A nanobody against the putative bacterial peroxiredoxin Bcp

The target, putative peroxiredoxin Bcp, has the sequence: MNKIKAGDKAPIFNAKNQDNKDISLYSFGNKTIILYFYPKDMTKGCTIENKEFSELIKEFDILDAVIIGISPDSIESHKKFITKENLKQMLISDSTKEIANSYGVWVEKSMYGRKYMGILRSTFIIKDGIIKEAFYNVKSSGHAEKILNMLKNF

The starting nanobody, numbered sequentially along its chain, is: QVQLQESGGGLVQAGGSLRLSCAASGSNGPIQNVGWYRQAPGKLRELVAAILSSGITFYADSVKGRFTISRDNAKNTVYLQMNSLKAEDTAVYYCNAMDDDDADDEEYWGQGTQVTVSS

A model of the two together, with the target as the first chain:
Amino acid sequence: MNKIKAGDKAPIFNAKNQDNKDISLYSFGNKTIILYFYPKDMTKGCTIENKEFSELIKEFDILDAVIIGISPDSIESHKKFITKENLKQMLISDSTKEIANSYGVWVEKSMYGRKYMGILRSTFIIKDGIIKEAFYNVKSSGHAEKILNMLKNF
Amino acid sequence: QVQLQESGGGLVQAGGSLRLSCAASGSNGPIQNVGWYRQAPGKLRELVAAILSSGITFYADSVKGRFTISRDNAKNTVYLQMNSLKAEDTAVYYCNAMDDDDADDEEYWGQGTQVTVSS
């Protein structure tokens, strides 16, 4: 499967958020969606990324953008993570990895000299069902601000 | 900083069992990826077993079927159950941890615990 790029249709998704509510690609009207994939709740890099997005949530709201984090963790894990770190954005659960696979970010990785499947840290900017930008293999620190600055120049 | 403390080593007769513990502190949440290594005198350090955040486990061929790695996230501790011990299992056992799978992530090592298997 070729990598998703600007101009492509965003793959449709339905998932539950931390409050067990059904969330879909179309739940947000004409708002811009910032959908970011991260590997695992409560890890160092994922906590940095999630906290940095949370800290900028008002800036994104001014730009009519909704921040949605997604990982394979359960809705219960997401609720605990939000409570522990006082996160302001929505987190959705992709326990089957179906959404990550449709976005092409469920990929082969290596650890301890062994191969395994995992989430590629990535971010997709979506408006009106269309991918506006796609970022793959992103770093956790500083990423949220880079996305915000890009949106300001739209 | 993440700090790792191994325990559970000691002297045991061949055919016996030991359970090693790797307790983590100073982490932001449960330690996610943990590997057990061992190093015998005059030999290179080698991976024995690993458990990933996903629950995926890996074992060296030499210990498969005899050793079991597991975790207790409530205690932030990873265990290595070692059964049917052999003299060639004699080594210092080290716990290794990684918080993320990114190339720039830090590795953390414990101080090691001695396992000695006598005949």

All structures here are computed, and whether a mutation strengthens, weakens or preserves binding is predicted rather than measured.

The first trial changes the binder's I to N at position 56 and F to L at 58, in CDR2. Both original residues pack against target Y116, and F58 also against target R114. The variant is likely a far poorer binder than the starting design, which remains the parent sequence. No reliable pose emerges; the smaller side chains may leave target Y116 too little nonpolar cover.

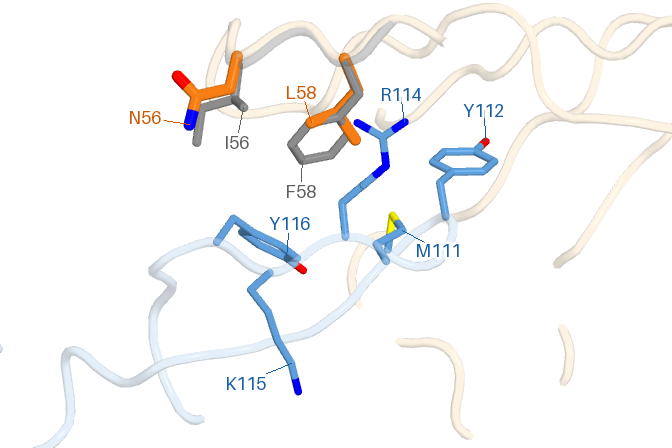
F to L at 58 and I to N at 56 near target R114 and Y116, with old side chains gray, new ones orange and target residues blue. Throughout, dashed lines are the polar contacts of just the one model drawn; the text counts only contacts that most of the models share.

The second trial changes M to I at position 98 and D to N at 100, in CDR3. M98 lies against target M111 and Y112, while D100 hydrogen-bonds to target T43. Predicted binding goes up, and both mutations enter the parent sequence. I98 keeps the methionine's partners, and N100 only grazes target M111. Binder D102 gains a hydrogen bond to the target's S140 backbone, and binder D104 a salt bridge with target K139. Removing one charge may help this acidic loop settle.

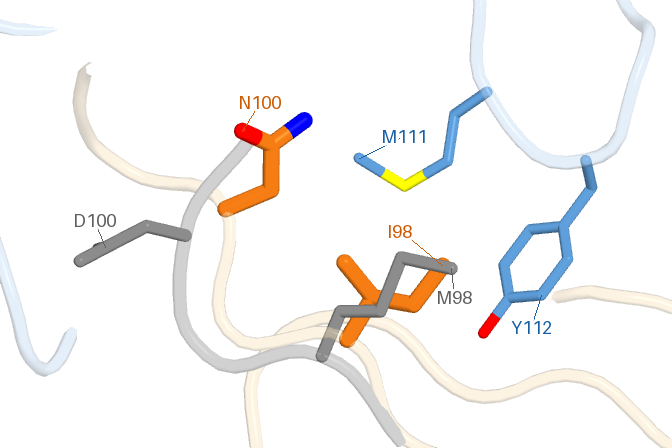
M to I at 98 and D to N at 100, with target M111 and Y112.

Next come S to Y at position 54, which brushes target K40, and F to D at 58, which rests on target R114 and Y116. With these mutations, the parent sequence is expected to remain much the better binder. The variant cannot be placed with confidence, so a nearby arginine is evidently no guarantee that an aspartate will help.

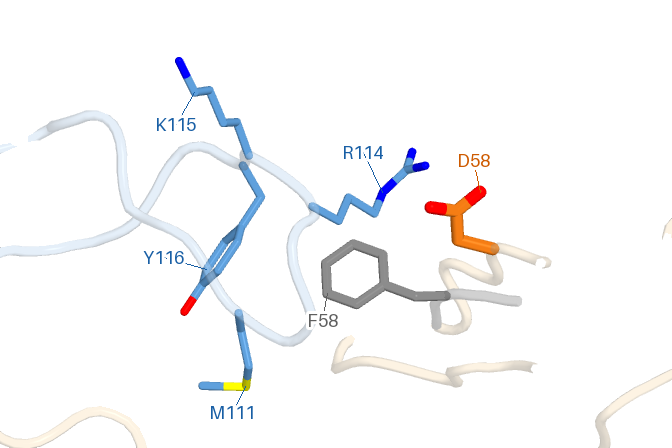
F to D at 58, with target M111, R114, K115 and Y116.

The fourth trial combines Q to N at position 32, T to I at 57 and F to N at 58. Q32, in CDR1, touches target T43 and K44, T57 has no steady partner, and F58 covers target R114 and Y116. The combination may make the binder less potent, and it is dropped. In a shifted pose, N32 hydrogen-bonds to target K40, the I57 backbone to target R114, and N58 to the target's Y112 backbone. Losses may outweigh these gains: binder N33 and Y59 give up backbone hydrogen bonds, and binder D99 its salt bridge with target K44.

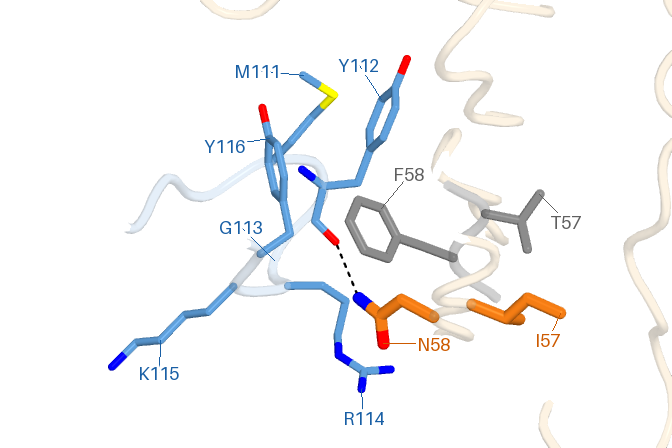
F to N at 58 and T to I at 57, beside target M111 through Y116.

The fifth trial pairs Q to N at position 32, against target T43 and K44, with D to G at 101, which hydrogen-bonds to target G45 and R121. Binding is predicted to be about unchanged, and the parent sequence stays. N32 still touches target T43, while G101 makes only glancing contacts. The pose moves, and new packing on target K40 and T43 may offset packing lost on target Y116.

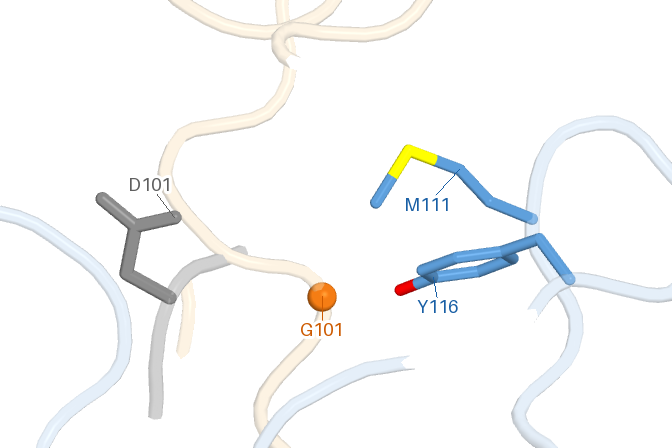
D to G at 101, with target M111 and Y116.

The sixth trial changes G to F at position 29, F to N at 58 and E to Y at 106. G29 has no stable contact, F58 lies on target R114 and Y116, and E106 grazes target K44. The variant is likely a better binder and becomes the parent sequence. The pose shifts, with F29 packing on target T43, K44 and T47. Y106 packs on target K44, G45 and I48 and hydrogen-bonds to target S140, while N58 bonds to the target's Y112 backbone. Since N58 also appeared in a weaker variant, the two rings covering the start of the target helix are the likelier source of the gain.

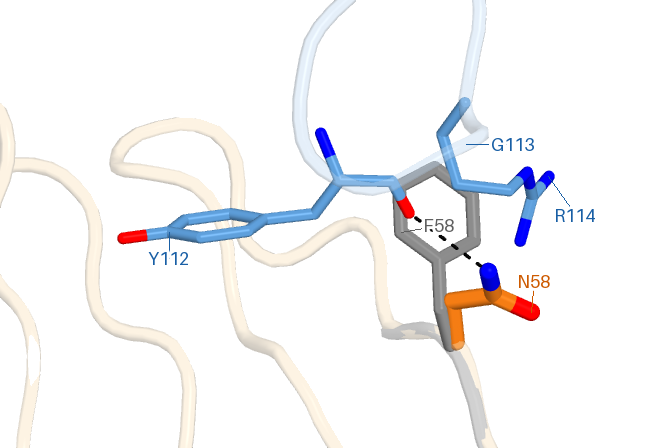
F to N at 58, with target Y112, G113 and R114.

The seventh trial makes four mutations: L to F at position 52, N to D at 100, D to E at 102 and Y to T at 108. L52 touches target M111, Y112 and Y116, N100 meets target P39 and T43, D102 pairs with target R121, and Y108 skims target K44. Predicted binding falls sharply, and none is kept. F52 and E102 retain their partners, T108 has none, and D100 leaves target P39 and T43. The restored charge at 100 is a plausible cause, though it is not tested alone.

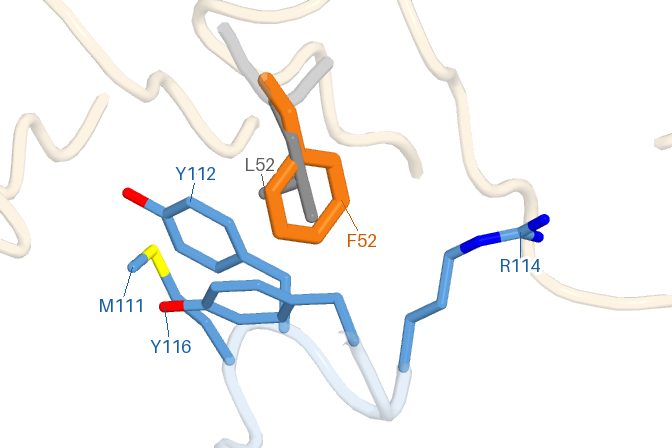
L to F at 52, with target M111, Y112, R114 and Y116.

In the eighth trial, F to G at position 29 removes the ring on target T43, K44 and T47, and D to R at 102 replaces the salt-bridge partner of target R121. The parent sequence is predicted to outperform this variant by far. G29 merely brushes target M42, and R102 finds no lasting contact. Lost packing and repulsion between arginines could both contribute.

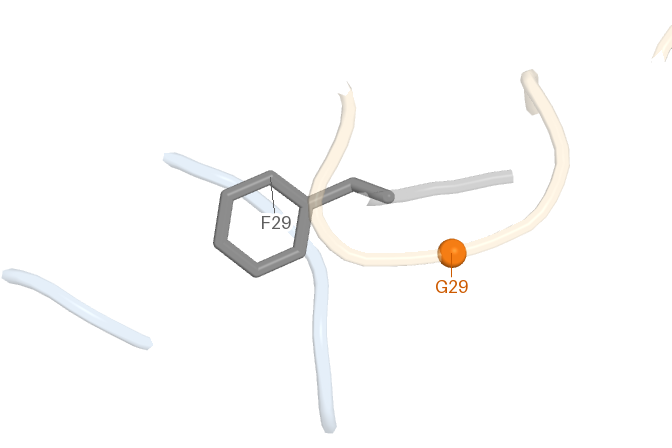
F to G at 29, with no target residue close enough to draw.

The ninth trial changes F to D at position 29, N to S at 58, D to G at 101 and Y to Q at 106. F29 and Y106 cover the target helix around K44, N58 contacts target Y112 and R114, and D101 touches target K109 and M111. These mutations may lower potency and are set aside. Q106 hydrogen-bonds to target K44, but the other three hardly reach the target. Polar replacements appear unable to supply the rings' broad packing.

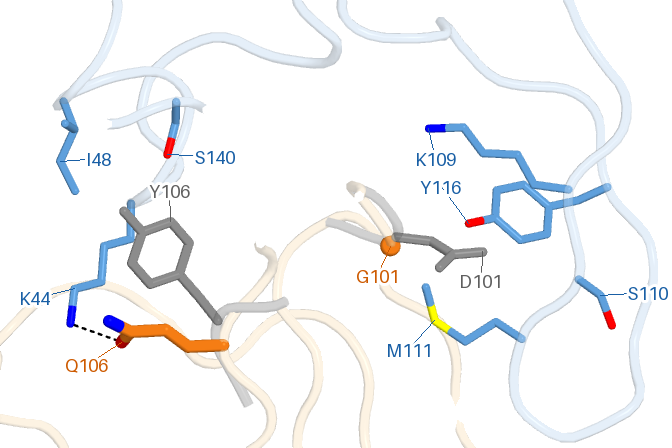
D to G at 101 and Y to Q at 106, with target residues including K44, I48, K109 and M111.

The tenth trial changes P to L at position 30, which grazes target M42, and I to W at 98, which sits against target M111 and Y112. The prediction is greatly weakened binding, so the parent sequence stands. No dependable pose results. Tryptophan may be too bulky for a site that accommodates methionine and isoleucine, although losing the proline could also disturb CDR1.

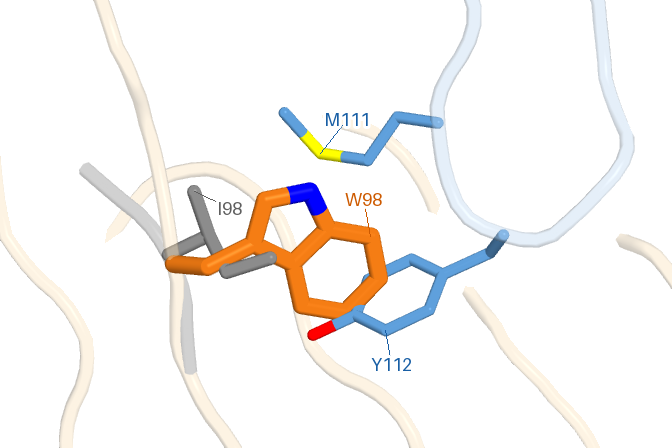
I to W at 98, with target M111 and Y112.

The eleventh trial changes N to H at position 33, I to Y at 56 and D to K at 104. N33 touches target M111, I56 touches target R114, and D104 packs on target K139 and hydrogen-bonds to target S140. This is likely a much poorer binder and is discarded. H33 and Y56 keep those partners, but K104 disengages, probably because a positive charge suits neither the neighboring lysine nor the aspartate's hydrogen bonds.

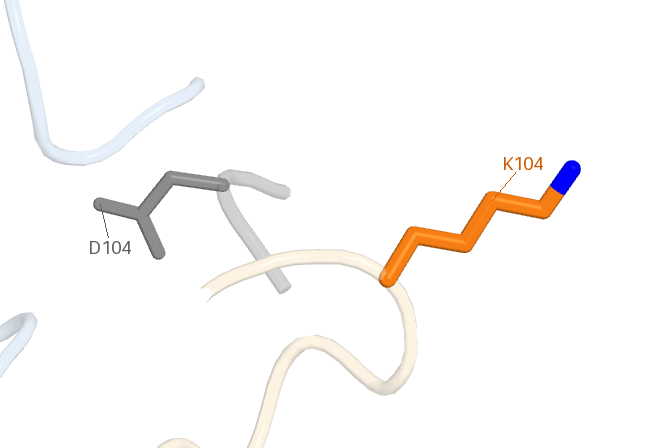
D to K at 104, with no target residue close enough to draw.

The twelfth trial joins S to N at position 54, which lacks a steady contact, with D to G at 101, which lies against target K109 and M111. Computed binding rises, and both mutations are carried forward. N54 only skims target Y116, and G101 target M111, so the contacts do not explain the gain. Glycine may ease the loop's turn, but its earlier appearances in unchanged and weaker variants suggest that context matters.

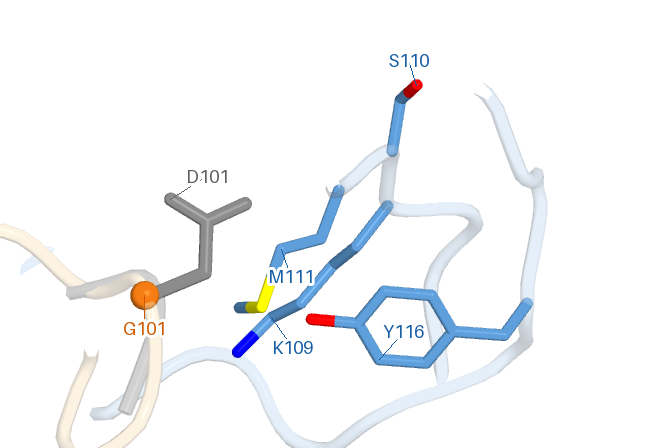
D to G at 101, with target K109, S110, M111 and Y116.

The thirteenth trial changes N to Y at position 33, T to D at 57, N to Q at 58 and D to I at 104. N33 meets target M111, T57 and N58 hydrogen-bond to target R114 and Y112 respectively, and D104 engages target R121, K139 and S140. The parent sequence is expected to bind far better and is retained. The variant has no trustworthy pose. Isoleucine cannot reproduce D104's salt bridge or side-chain hydrogen bonds, one possible cause among several.

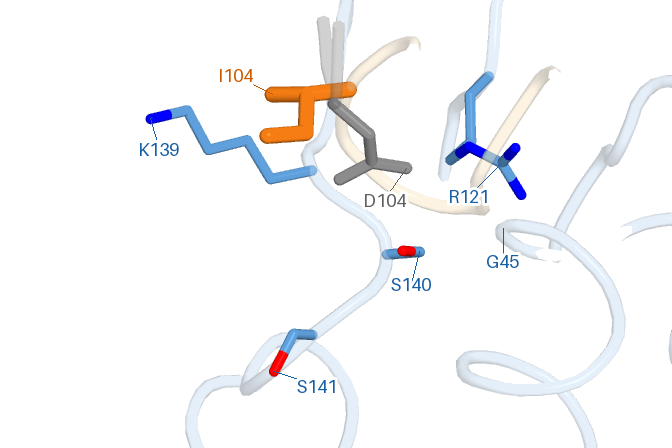
D to I at 104, with target residues including R121, K139 and S140.

The fourteenth trial changes I to L at position 31, Q to N at 32, L to I at 52 and T to I at 57. I31 has no regular partner, Q32 contacts target K40 and T43, L52 lies on target Y112 and Y116, and the T57 backbone bonds to target R114. Together they may make the binder more potent, and all join the parent sequence. L31 stays out of contact, N32 packs on target K40, I52 meets target M111 and Y116, and I57 preserves the backbone bond. Binder P30 now reaches target T43. Small adjustments of fit may be responsible, with no single mutation isolated.

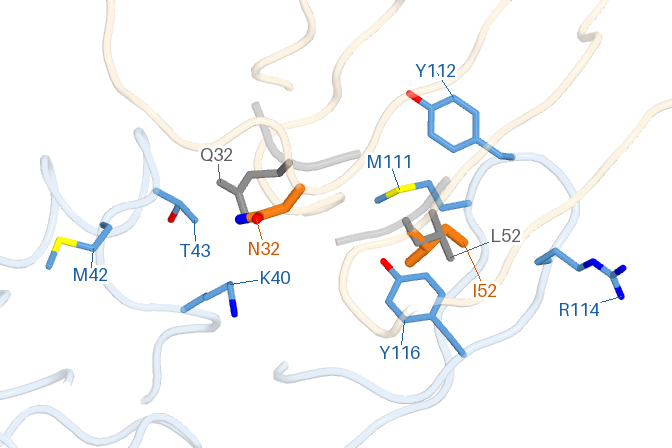
L to I at 52 and Q to N at 32, with target residues including K40, T43, M111 and Y116.

The fifteenth trial changes N to Q at position 58 and N to I at 96, both hydrogen-bond partners of target Y112. Binding is predicted to be severely weakened, and the parent sequence is kept. No convincing pose is found. Glutamine may overshoot the short asparagine's bonding position, and isoleucine has no polar side-chain group to offer.

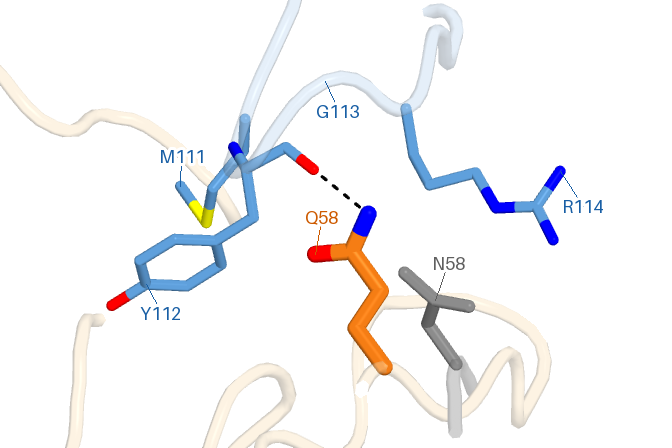
N to Q at 58, with target M111 through R114.

The sixteenth trial changes N to D at position 32, against target K40, and I to K at 56, against target R114. The variant is likely a far poorer binder and is not adopted. D32 forms a salt bridge with target K40, and K56 hydrogen-bonds to the target's K115 backbone. However, binder F29 leaves target K44, binder N33 loses its bond to target Y112, and binder D104 its salt bridge with target R121. Placing lysine beside a positive patch may unsettle the wider interface.

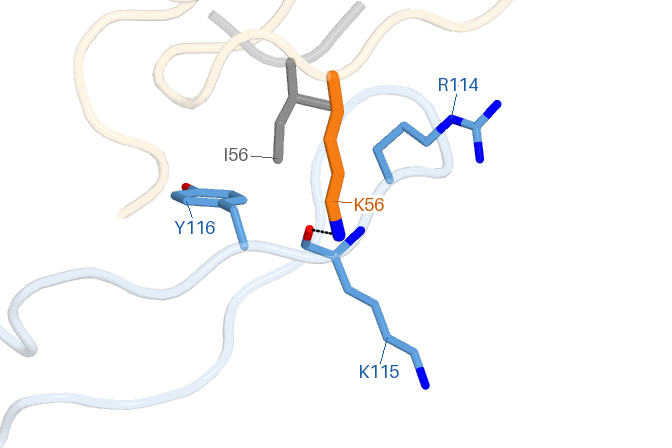
I to K at 56, with target R114, K115 and Y116.

The best design overall comes from the fourteenth trial, with a confidently modelled interface and far better predicted binding than the start: QVQLQESGGGLVQAGGSLRLSCAASGSNFPLNNVGWYRQAPGKLRELVAAIISNGIINYADSVKGRFTISRDNAKNTVYLQMNSLKAEDTAVYYCNAIDNGDADDYEYWGQGTQVTVSS

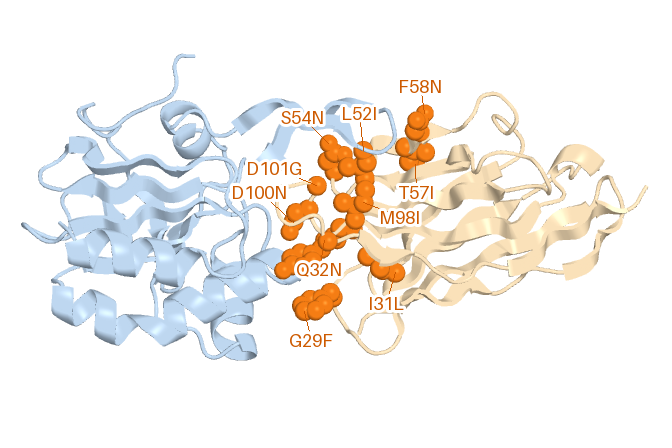
The final complex, with the target pale blue, the binder pale orange and side chains that differ from the start as orange spheres.

For this target, the predictions favor enclosing its Y112 with binder Y37, L47, A50 and I98, backed by hydrogen bonds from binder N33, G35, N58 and N96. Medium-sized aliphatic side chains at binder positions 52, 56 and 98 suit target M111, R114 and Y116. Aromatic rings at binder positions 29 and 106 cover target T43 through I48, and a neutral asparagine at 100 meets target P39 and T43. Aspartates at binder positions 102 and 104 complement target R121, with D104 also engaging target K139 and S140.

The predictions disfavor positive charges at binder positions 56, 102 and 104, larger rings at 33, 52 and 98, and replacing N58 or N96, although each of these was tested only alongside other mutations. A new salt bridge or hydrogen bond appears to be worth little when it comes at the expense of established contacts.